The target is a Corynebacterium protein containing a bacterial bifunctional deaminase-reductase C-terminal domain.

Target sequence: MYKWPSIDQLIGPERRNQDDYWVRAVFASTITGSTSVNGRSQDLGNQLDTELLLGLREWAEVIVVGSGTVRAEDYAGVQPTDKKPNPAPLAVMTSSLDFDYDSRFFHDYHVPHLFMVPESSLQDPTNYTKVQKLQAFGEVISTGSGTVRECITTLVNRGFVRISCEGGPSILGGLISANAVDQFYLTIDPTLTNAVESPITRCTSDTTVKHKMRLESSMHCPDSTLFLRYGHPRVNSM

Starting nanobody, numbered sequentially along the chain: DVQLQESGGGLVQAGGSLRLSCAASGSTLGDYMTGWWRQAPGKEREFVARISWDGSTYLADSVKGRFTISIDSAENTLALQMNRLKPEDTAVYYCFAFGSGWYWGQGTQVTVSS

All structures here are computed, and every effect on binding is an estimate that no experiment has checked.

If leucine in place of the binder's Arg50 is tested, it should come out behind the starting design. This CDR2 arginine forms a salt bridge with target Glu61 and a hydrogen bond to the backbone of target Gly159. Leucine can make neither, which may be why the candidate has no reliable modeled pose.

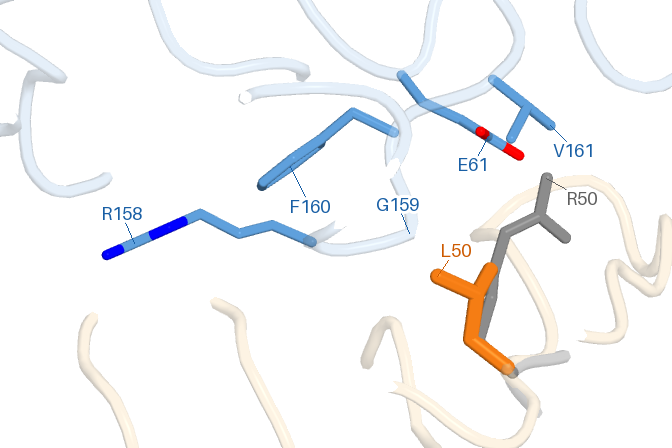
Leucine (orange) in place of Arg50 (gray), overlaid on the earlier pose, with target residues including Glu61 and Gly159 in blue. In every panel, a dashed line is a polar contact in that particular model; the text goes by what most predictions agree on, which may be fewer bonds.

Swapped into CDR1, glutamine in place of Tyr32 is predicted to impair binding. The tyrosine only grazes target Asn86, and the candidate cannot be placed with confidence, so the contacts leave this loss unexplained.

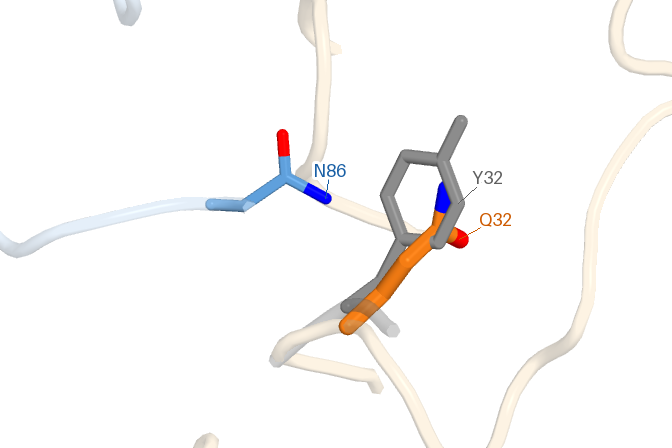
Glutamine in place of Tyr32, overlaid on the earlier pose beside target Asn86.

The prediction for arginine in place of Tyr58, in CDR2, is essentially no change. Tyrosine rests against target Asp20, Val156 and Val161, whereas arginine keeps only Val161. The other two contacts appear dispensable, but with nothing gained, tyrosine stays.

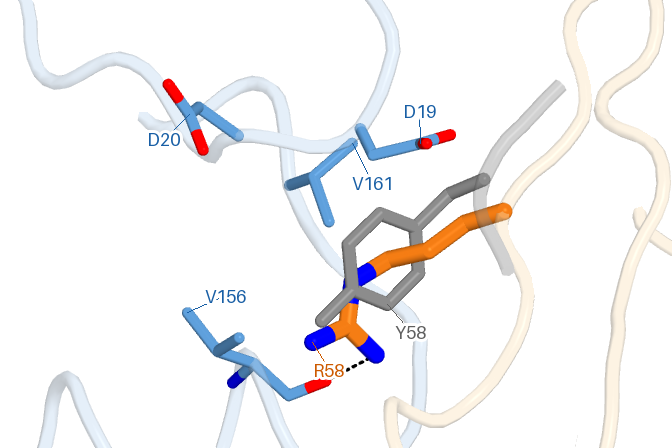
Arginine in place of Tyr58, near target Asp19, Asp20, Val156 and Val161.

Bearing aspartate in place of Gly101, in CDR3, the binder is expected to hold the target less strongly. Glycine lies just within reach of target Pro112, and the candidate's pose is uncertain. There may be little room for a side chain here.

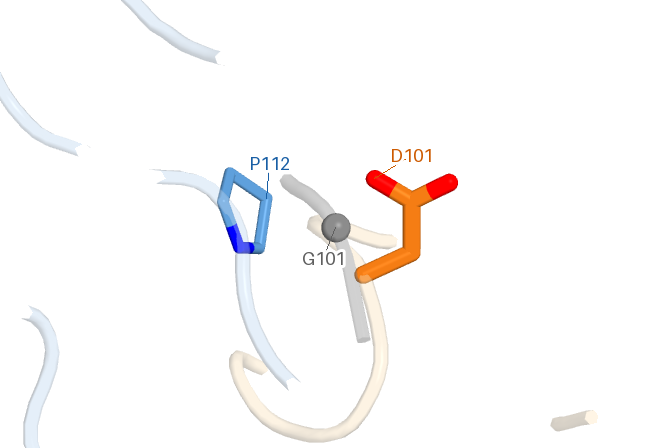
Aspartate in place of Gly101, beside target Pro112.

Benchmarked against the starting design, the candidate with threonine in place of Gly101 ranks lower for predicted binding. Glycine's faint contact with target Pro112 again gives way to an unreliable pose. Since a neutral residue also loses, glycine's small size or backbone freedom probably matters more than avoiding a charge.

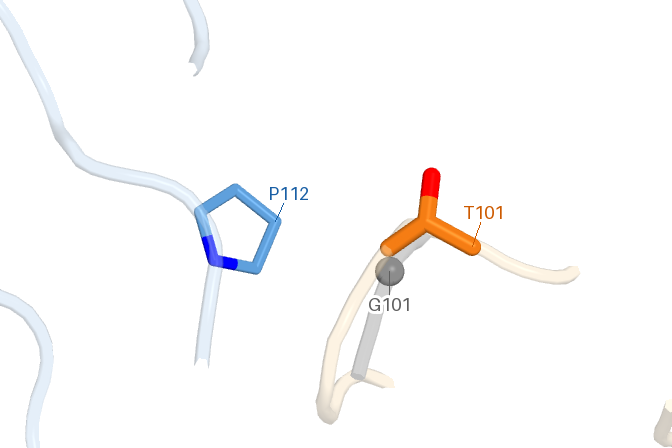
Threonine in place of Gly101, overlaid on the earlier pose beside target Pro112.

Carrying phenylalanine in place of Met33, in CDR1, the binder forms a far stronger predicted interaction. Methionine touches only target Phe160, while the new ring also reaches target Glu61 and Gly159, suggesting that a broad, flat side chain covers these loops better. The binder's Phe98 meanwhile trades target Phe160 for Val111. This candidate becomes the best design so far.

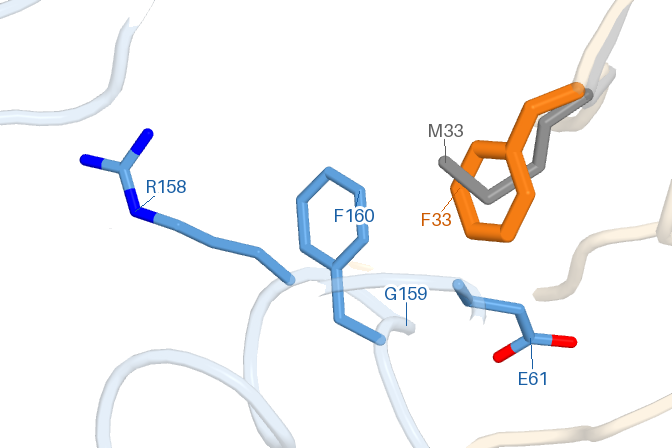
Phenylalanine in place of Met33, with target Glu61, Gly159 and Phe160.

If phenylalanine in place of Tyr58 is tested, it should come out about level with the best design so far. In that design, tyrosine contacts target Asp20 and Val161, while phenylalanine contacts Asp19, Val156 and Val161. The hydroxyl seems to contribute little, and the mutation is not kept.

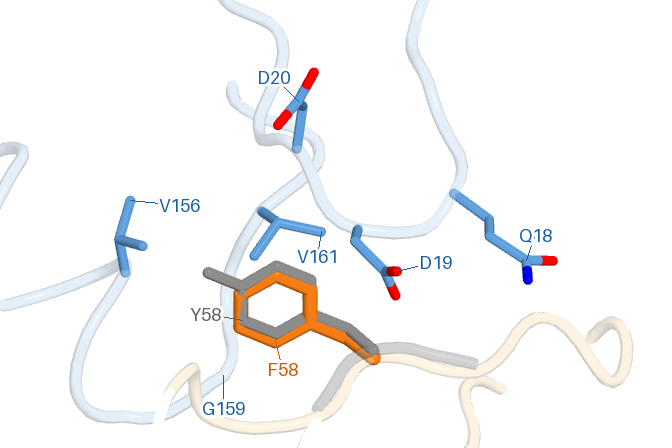
Phenylalanine in place of Tyr58, near target Asp19, Asp20, Val156 and Val161.

Introduced into the best design so far, aspartate in place of Tyr32 severely impairs modeled binding. A light touch on target Asn86 becomes a hydrogen bond, so the contacts do not account for the drop. With both glutamine and aspartate losing here, the tyrosine ring may be helping to shape CDR1.

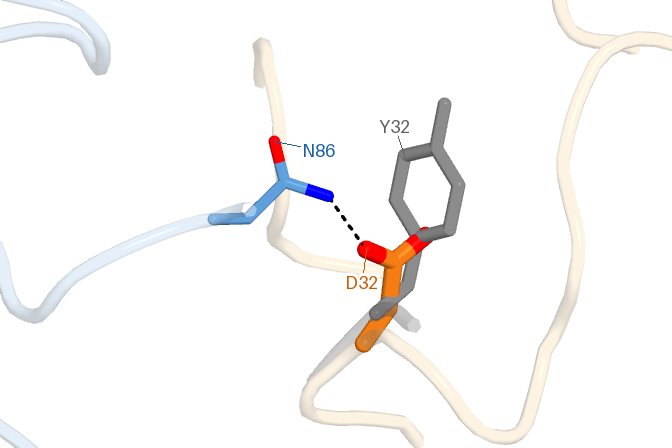
Aspartate in place of Tyr32, beside target Asn86.

The computed verdict on serine in place of Phe98, in CDR3, is a loss. Phenylalanine sits against target Pro89, Val111 and Pro112, a nonpolar patch for which serine, with no lasting contact, is probably too small and polar. The binder's Ser56 also loses its hydrogen bond to target Arg162.

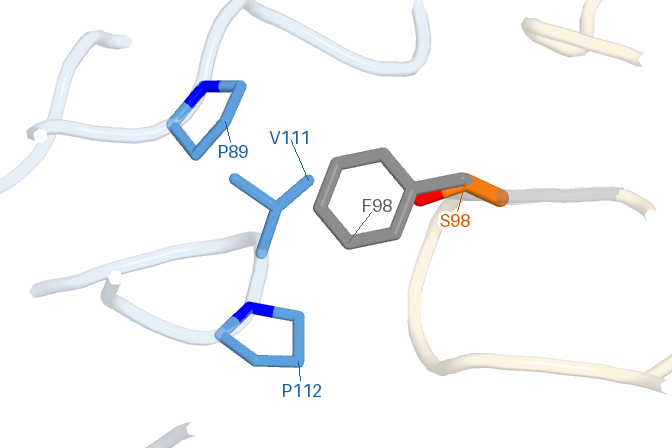
Serine in place of Phe98, with target Pro89, Val111 and Pro112.

With glycine in place of Ser56, in CDR2, the binder is predicted to bind far less strongly. Serine's hydrogen bond to target Arg162 disappears, and glycine makes no stable contact. Glycine may also loosen the loop, so the missing bond need not be the cause.

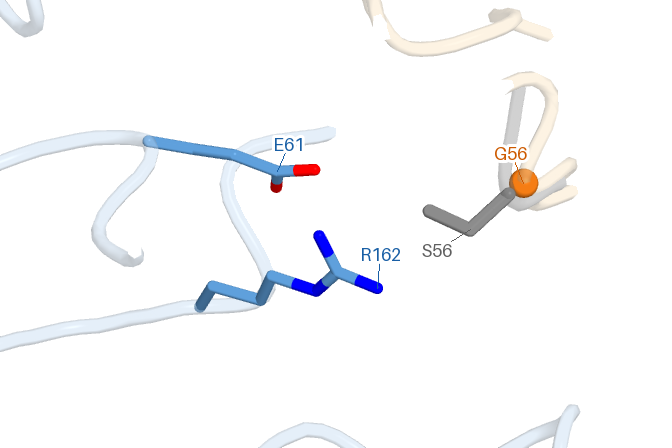
Glycine in place of Ser56, near target Glu61 and Arg162.

Compared with the best design so far, the candidate with isoleucine in place of Ser52, in CDR2, ranks higher for predicted binding. Isoleucine gives up serine's hydrogen bond to target Glu61 but still lies against that residue, and the binder's Tyr58 gains contact with target Val156. Better packing plausibly outweighs the lost bond. The binder's Ser56 also lets go of target Arg162, suggesting that glycine's cost at position 56 lies elsewhere. Ile52 is carried forward alongside Phe33.

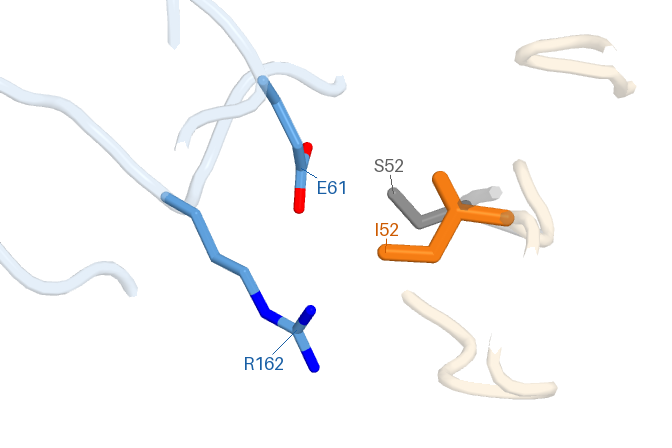
Isoleucine in place of Ser52, near target Glu61 and Arg162.

Carrying valine in place of Phe33, the binder forms a much weaker modeled interaction than the best design so far. No dependable pose emerges. Short, branched valine probably cannot span target Glu61, Gly159 and Phe160 as the ring does.

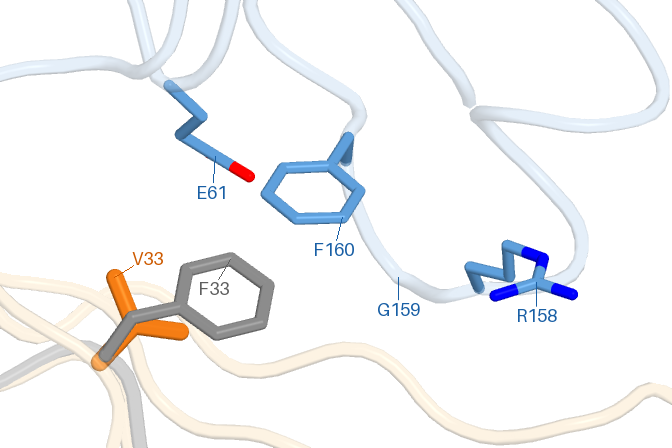
Valine in place of Phe33, overlaid on the earlier pose with target Glu61, Gly159 and Phe160.

If isoleucine in place of Phe98 is tested, it should fall behind the best design so far. It leaves target Pro89, Val111 and Pro112 and merely brushes Phe160. The binder's Trp102 picks up packing against target Pro112, Leu114 and Glu139, apparently too little to compensate. Nonpolar character alone seems insufficient at position 98.

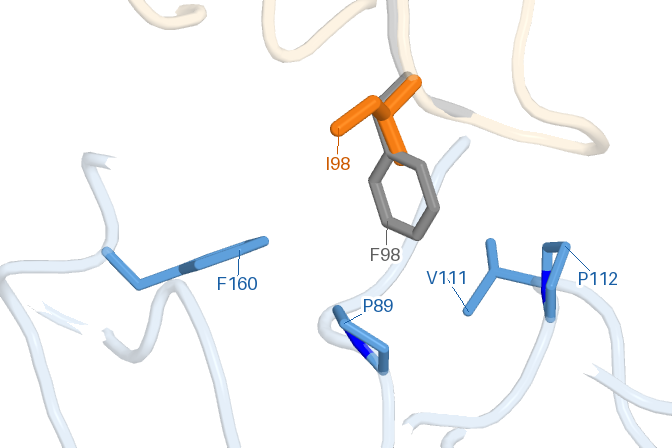
Isoleucine in place of Phe98, with target Pro89, Val111, Pro112 and Phe160.

Swapped into the best design so far, leucine in place of Phe98 boosts predicted binding. Leucine retains target Pro89 and Pro112 and exchanges Val111 for Phe160. The binder's Trp102 gains contacts with target Pro112 and Phe160, although its Ser100 loses a backbone hydrogen bond to target Asn86. Leucine branches one carbon farther from the backbone than isoleucine, which may let it fit against the prolines. The mutation is kept.

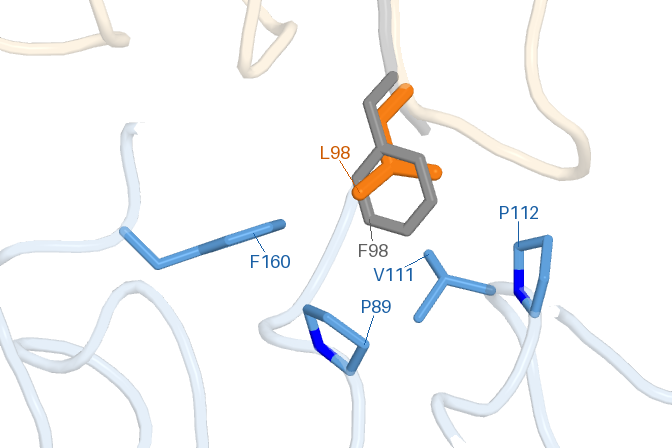
Leucine in place of Phe98, with target Pro89, Val111, Pro112 and Phe160.

The binding prediction for leucine in place of Phe33 is a large loss. Leucine still meets target Glu61 and Phe160 but misses Gly159, which the binder's Tyr58 also ceases to touch. A new contact between binder Ile52 and target Arg162 does not make up the difference, so covering target Gly159 may be important.

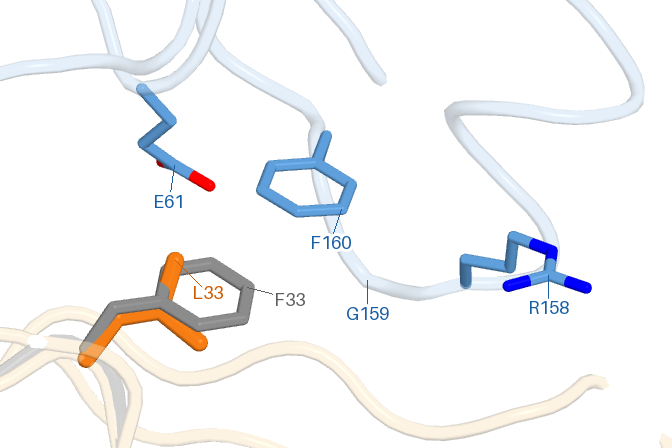
Leucine in place of Phe33, with target Glu61, Gly159 and Phe160.

Bearing histidine in place of Phe33, the binder is expected to bind much less strongly. Phenylalanine's packing against target Glu61, Gly159 and Phe160 gives way to an uncertain pose. Histidine is also flat and aromatic, but it is probably too small or too polar for this surface.

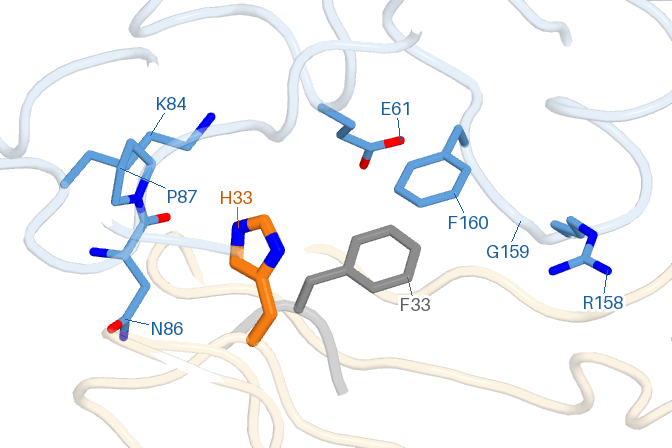
Histidine in place of Phe33, with target residues including Glu61, Asn86, Gly159 and Phe160.

The best design overall combines phenylalanine in place of Met33, isoleucine in place of Ser52 and leucine in place of Phe98. Its predicted binding is far better than that of the starting design, and its interface is modeled with confidence.

Final sequence: DVQLQESGGGLVQAGGSLRLSCAASGSTLGDYFTGWWRQAPGKEREFVARIIWDGSTYLADSVKGRFTISIDSAENTLALQMNRLKPEDTAVYYCFALGSGWYWGQGTQVTVSS

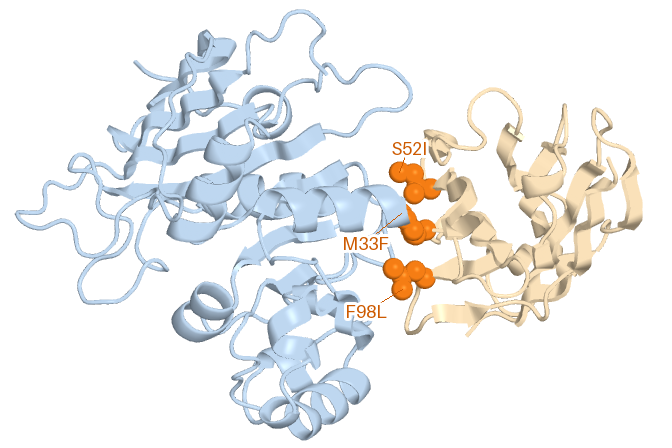
The final complex, with the target in pale blue, the binder in pale orange and the mutated side chains as orange spheres.

Against this target, the predictions favor well-fitted nonpolar side chains around its Glu61, Gly159 and Phe160 and its Pro89 and Pro112. Binder position 33 does best with phenylalanine, far ahead of methionine, valine, leucine and histidine. Position 98 favors a side chain that reaches both target prolines, with leucine ahead of phenylalanine, while isoleucine and serine are best avoided. At position 52, isoleucine is preferred to serine even at the cost of a hydrogen bond.

Around this core, the predictions favor keeping binder Arg50 paired with target Glu61. Binder position 58 is more tolerant, accepting tyrosine, phenylalanine or arginine about equally. In the final model, framework residues Trp37 and Phe47 also lie against target Arg158, and binder Asp54 forms a salt bridge with target Arg162, though no candidate tests these positions.

Finally, the predictions argue against glutamine or aspartate in place of the binder's Tyr32, aspartate or threonine in place of Gly101, and glycine in place of Ser56. These residues make little contact with the target, yet they may hold the binding loops in shape.